# A minibinder for bacterial pyrimidine/purine nucleoside phosphorylase

Target sequence: MAERIQGVDVAMLGNIYLDGKVQSRSVFFADGSRKTLGVMLPGEYFFDVGDREVMEITAGAFEVQLPGETAWKPFPAGTSFELPPNTKYGIRCAEISQYLCSYYK

Starting binder: GRVLDFNLPKPRTYEEYLEEVKEIYRELEAEGREPSYYALIKEFARRNGVSESELMENPDFQMLLMRVLGP

All structures and binding outcomes here were predicted by computation, and none was measured.

## Helix 4 and the C-terminal tail

Following R67Y and L69I in helix 4, predicted binding was reduced. Arg67 had lain against target Asp48, Val49 and Gly50 and hydrogen-bonded to Asn86. Tyrosine lost Val49 and Asn86, while Ile69 kept the backbone hydrogen bond to target Arg34, making position 67 the likelier cause.

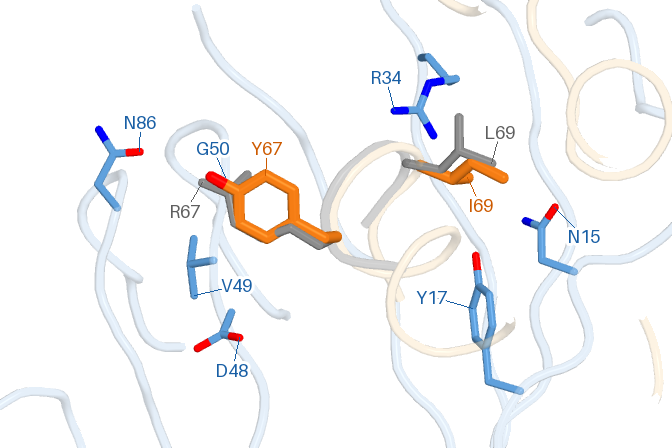
R67Y and L69I near target Arg34, Asp48 and Asn86, with old side chains gray, new ones orange and target residues blue. Only one of the repeated predictions is pictured each time, with dashes for its possible hydrogen bonds; the text counts only contacts that most of the models share.

Once Y14L and M66Q were introduced, the modelled interaction weakened sharply. Leu14 in helix 1 lost tyrosine's faint contact with target Asp48. Gln66 bonded to that residue's backbone but gave up target Val22, and binder Tyr37 lost its bond to target Ile16. A polar amide may have suited the hydrophobic patch around Met66 poorly.

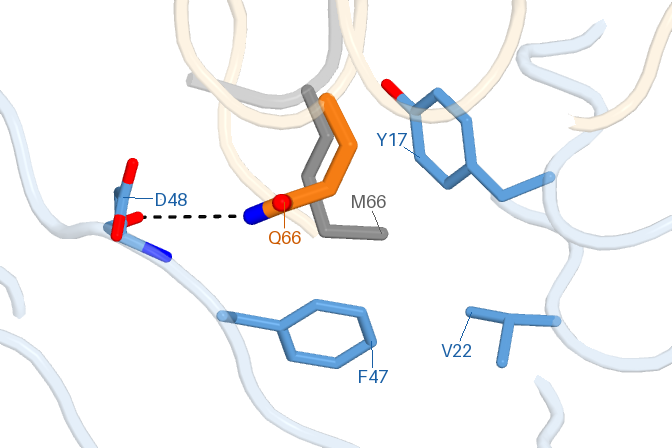
M66Q beside target Tyr17, Val22, Phe47 and Asp48.

The takeaway for Q62E and P71Q was that predicted binding deteriorated severely. Gln62 had hydrogen-bonded to the backbone of target Leu18 and Asp19, and the terminal Pro71 had rested on target Tyr99, Cys101 and Tyr103. The variant could not be placed reliably, but glutamate cannot donate hydrogen bonds as glutamine does.

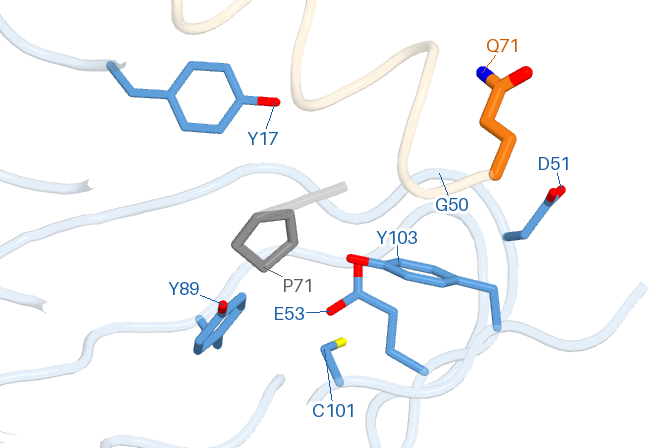
P71Q, overlaid on the parent's pose, near target Tyr17, Glu53 and Tyr103.

Swapping in M66R and R67A gave a much weaker predicted binder. Arg66 formed a salt bridge with target Glu53 and hydrogen bonds to Tyr89 and the Asp48 backbone, but left Val22. Ala67 could not reach target Asn86. The new bonds perhaps failed to repay the burial of a charge and the loss of Arg67.

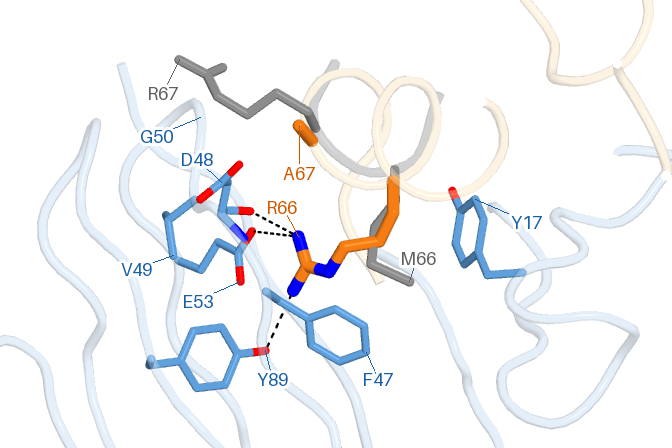
M66R and R67A near target Asp48, Glu53 and Tyr89.

Introduced together, Y38V and R67K compromised the computed affinity. Val38 in helix 2 still touched target Leu13. Lys67 kept the positive charge and bonded to the backbone of target Val49, but lost Gly50 and Asn86, suggesting that charge alone might not replace arginine's broad guanidinium group.

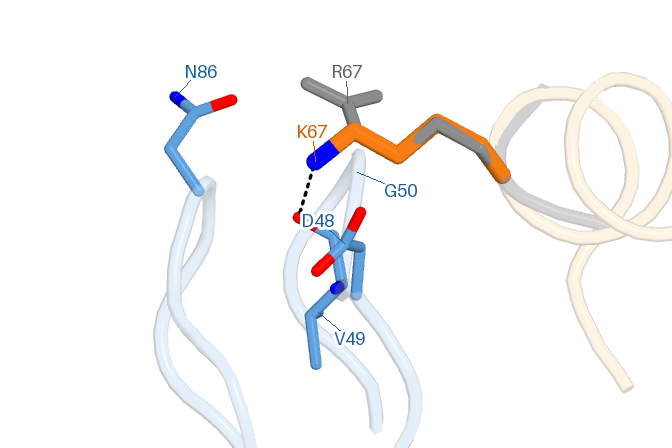
R67K beside target Asp48, Val49, Gly50 and Asn86.

Following Q62I and G70H, predicted binding fell steeply, and no dependable pose emerged. Isoleucine could not reproduce the side-chain hydrogen bonds of Gln62. Gly70 had bonded through its backbone to target Tyr17, where a histidine may have crowded the tail.

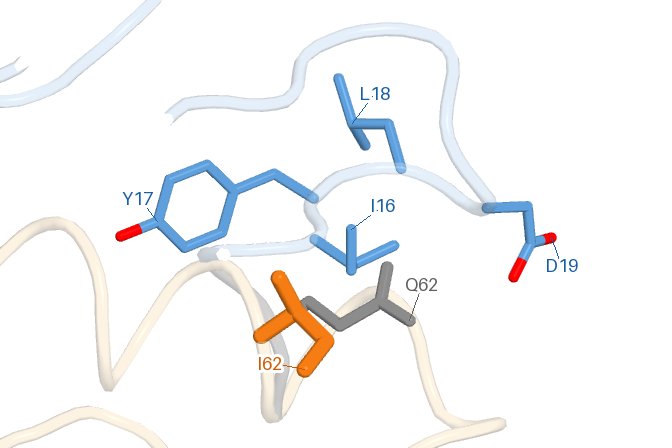
Q62I, overlaid on the parent's pose, beside target Ile16, Tyr17, Leu18 and Asp19.

Once E34W and G70Y were in place, the modelled interaction became far weaker, and the binder's position was again uncertain. Glu34, in a loop, had rested on target Phe28. A second poor result with a ring at position 70 hinted that glycine's small size or flexibility mattered, though neither change was isolated.

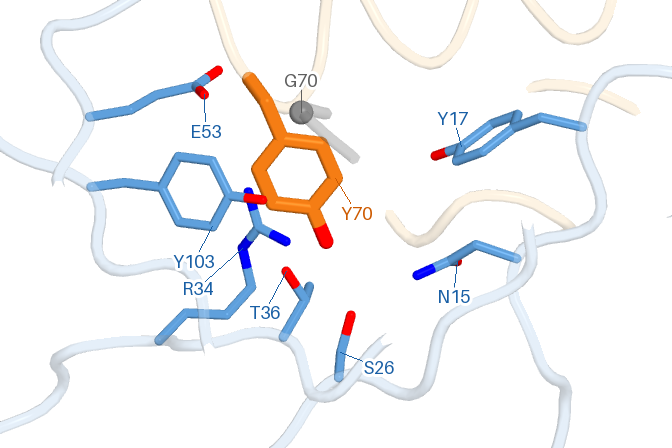
G70Y, overlaid on the parent's pose, near target Tyr17, Arg34 and Tyr103.

## The helices facing target Tyr17 and Leu18

For P59E and M66A, the takeaway was that predicted binding improved. Pro59 had only grazed target Asp19, whereas Glu59 lay against Leu18. Ala66 gave up target Val22 but kept Tyr17 and Phe47, and binder Pro71 also reached Phe47, although binder Gln62 loosened its hold. A small nonpolar residue may have let the helix settle differently. This variant became the parent sequence.

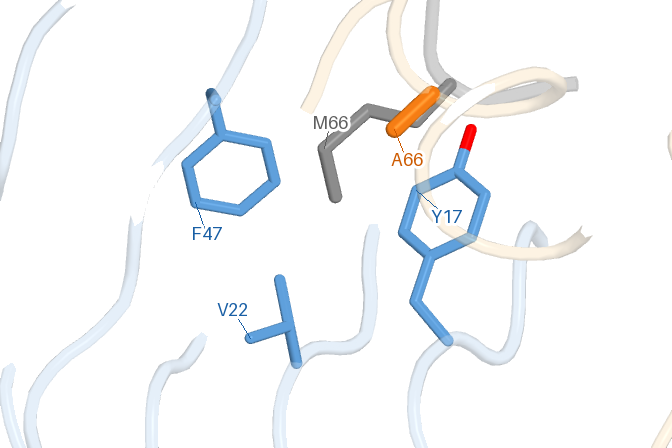
M66A beside target Tyr17, Val22 and Phe47.

Swapping in Y37A and L69F left a far weaker binder in the prediction. Tyr37 in helix 2 had covered target Asn15, Ile16 and Tyr17 and bonded to the Ile16 backbone, while alanine merely brushed Asn15. Phe69 kept the backbone bond to target Arg34, so the missing tyrosine seemed the main cost.

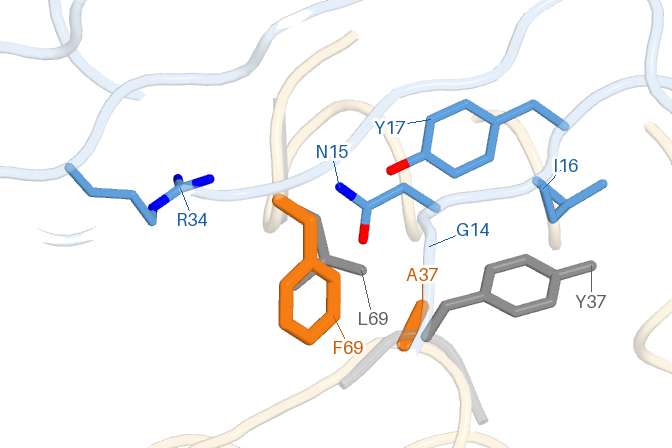
Y37A and L69F near target Asn15, Ile16, Tyr17 and Arg34.

With Y14F and L69E, the expected affinity was badly compromised, and no reliable complex was found. Phenylalanine lacked the hydroxyl through which Tyr14 had by then bonded to target Asp48. Glu69 put a charge in place of a hydrophobic side chain. Either could have been responsible.

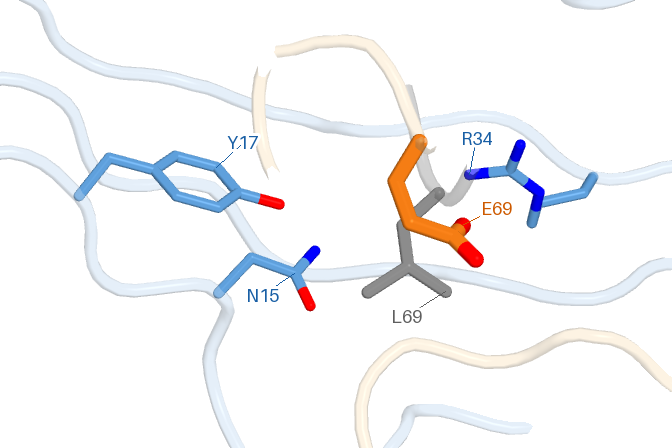
L69E near target Asn15, Tyr17 and Arg34.

Following Q62N and L69I, predicted binding was essentially unaltered. Asn62 bonded to the backbone of target Leu18, which Gln62 had been touching only lightly, and Ile69 preserved the bond to target Arg34. Binder Pro71 traded target Phe47 for Glu53. Both conservative changes appeared tolerated, but neither was carried forward.

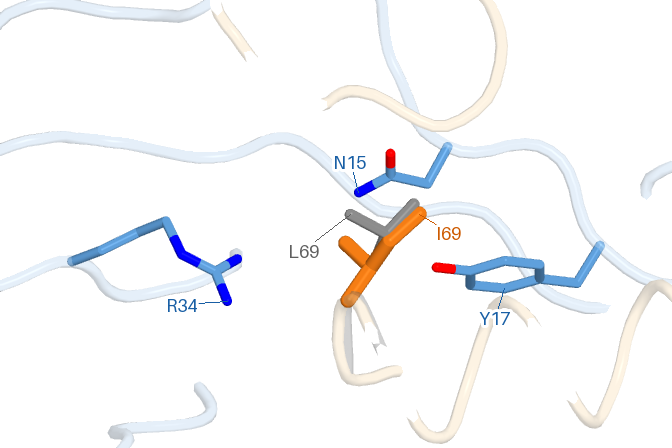
L69I near target Asn15, Tyr17 and Arg34.

## The binder's loops and the face of helix 4

Once F6L and M63L were introduced, the modelled interaction strengthened. Loop position 6 had no lasting target contact with either residue, and Leu63 met target Leu18 and Phe47 as methionine had. Binder Tyr14 lost its bond to target Asp48, and binder Pro71 left Phe47, so the contacts did not explain the gain. Both changes entered the parent sequence.

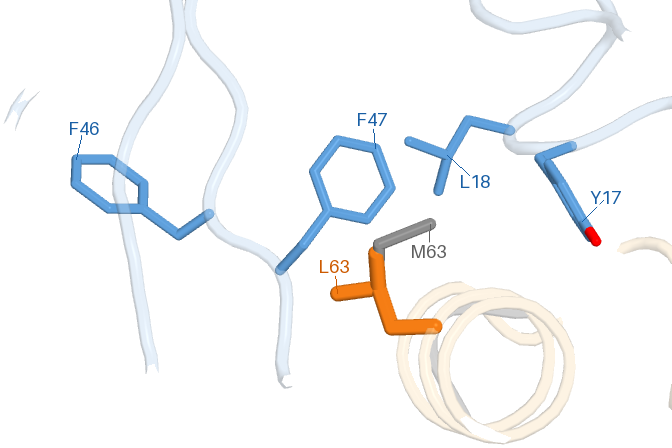
M63L beside target Leu18 and Phe47.

The takeaway for Q62M and R67Q was a decline in predicted binding. Met62 skimmed target Ile16, Tyr17 and Leu18 much as glutamine had. Gln67 stayed against target Asp48 but offered that acid no positive charge, a possible cause. Elsewhere, binder Tyr37 slipped from target Tyr17, and binder Pro71 from target Cys101.

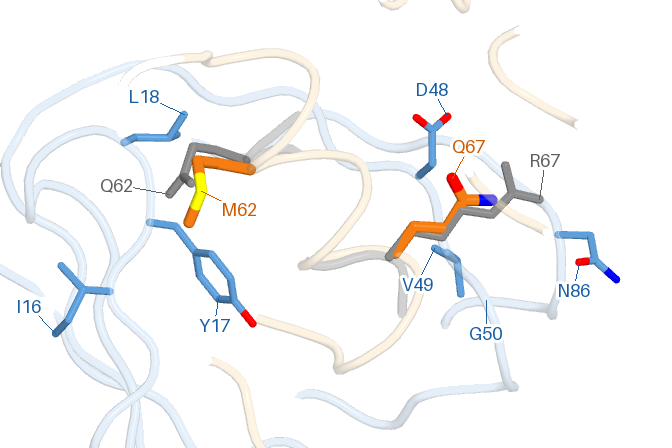
Q62M and R67Q near target Tyr17, Leu18 and Asp48.

Swapping in E59F and Q62W produced a much weaker predicted binder with no trustworthy pose. Glu59 and Gln62 had both lain by target Leu18, and large aromatic rings may have overfilled that edge of the interface.

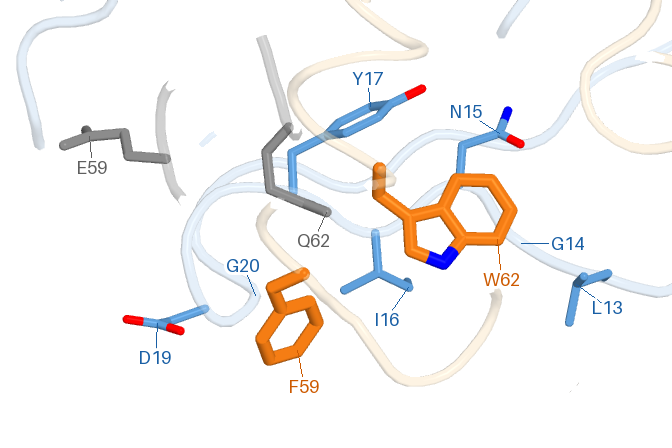
E59F and Q62W near target Ile16, Tyr17 and Asp19.

Introduced as a pair, E59M and P71L greatly compromised the computed affinity. Met59 still rested on target Leu18. Leu71 kept Tyr99 but shifted from Cys101 and Tyr103 toward Tyr17, Val22 and Phe47 of the target, and binder Ala66 lost Phe47. The leucine may have intruded on the helix's packing site, while lacking proline's rigidity.

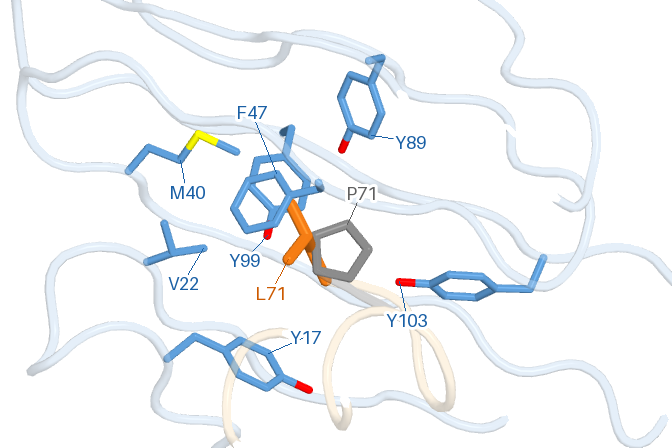
P71L among target Tyr17, Val22, Phe47 and Tyr99.

Following L4V and S36N, both in loops, predicted binding was enhanced. Val4 made no consistent target contact, and Asn36 brushed target Leu13 as serine had. The effect seemed indirect: binder Arg2 moved away from the like-charged target Lys88 and bonded to the Phe46 backbone, while binder Tyr14 regained its bond to target Asp48. This variant became the parent sequence.

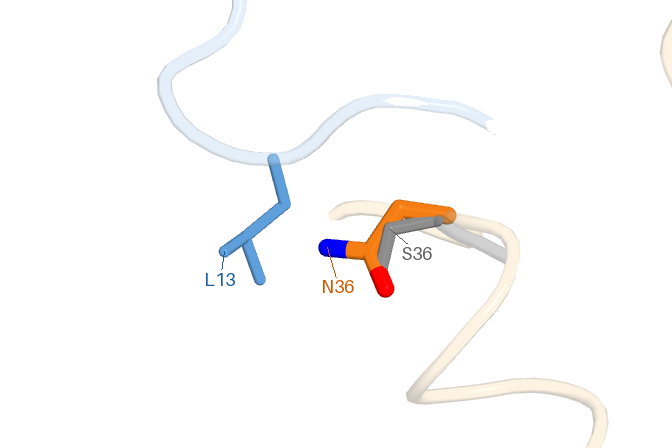
S36N beside target Leu13.

Once E34R and A66L were introduced, the modelled interaction persisted about unaltered. Arg34 of the binder sat more firmly on target Phe28 than glutamate had, and Leu66 touched target Tyr17 and Phe47 just as alanine did. The extra bulk brought no evident benefit, and the parent sequence was retained.

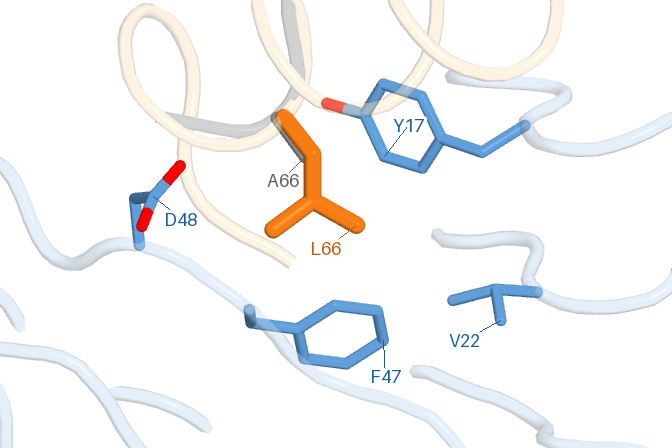
A66L beside target Tyr17, Val22 and Phe47.

## The interface as a whole

The best design carried L4V, F6L, S36N, P59E, M63L and M66A. It was predicted to bind far better than the starting binder, with a confidently modelled interface.

Final binder: GRVVDLNLPKPRTYEEYLEEVKEIYRELEAEGREPNYYALIKEFARRNGVSESELMENEDFQLLLARVLGP

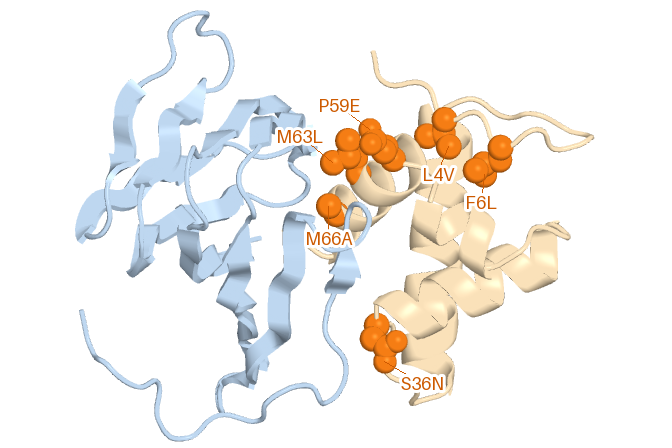
The final complex, with the target pale blue, the binder pale orange and the changed side chains as orange spheres.

Because changes came in pairs, single-position preferences remained inferences. The predictions favored nonpolar residues in helix 4 against target Tyr17, Leu18 and Phe47: leucine at binder position 63, and alanine or leucine at 66. Alongside them, they favored Glu59 and an amide, glutamine or asparagine, at 62 to bond with the target Leu18 backbone.

They also favored Tyr37 across target Asn15 to Tyr17, and Arg2, Tyr14 and Arg67 around target Asp48, with Arg67 reaching target Asn86. At the binder's end, leucine or isoleucine suited position 69, whose backbone bonded to target Arg34. Gly70 and Pro71 supplied further backbone bonds, with the proline seated on target Tyr99, Cys101 and Tyr103.

The predictions argued against polar or charged side chains at binder position 66, large rings at 59, 62 or 70, and replacing Tyr14, Tyr37, Arg67 or Pro71.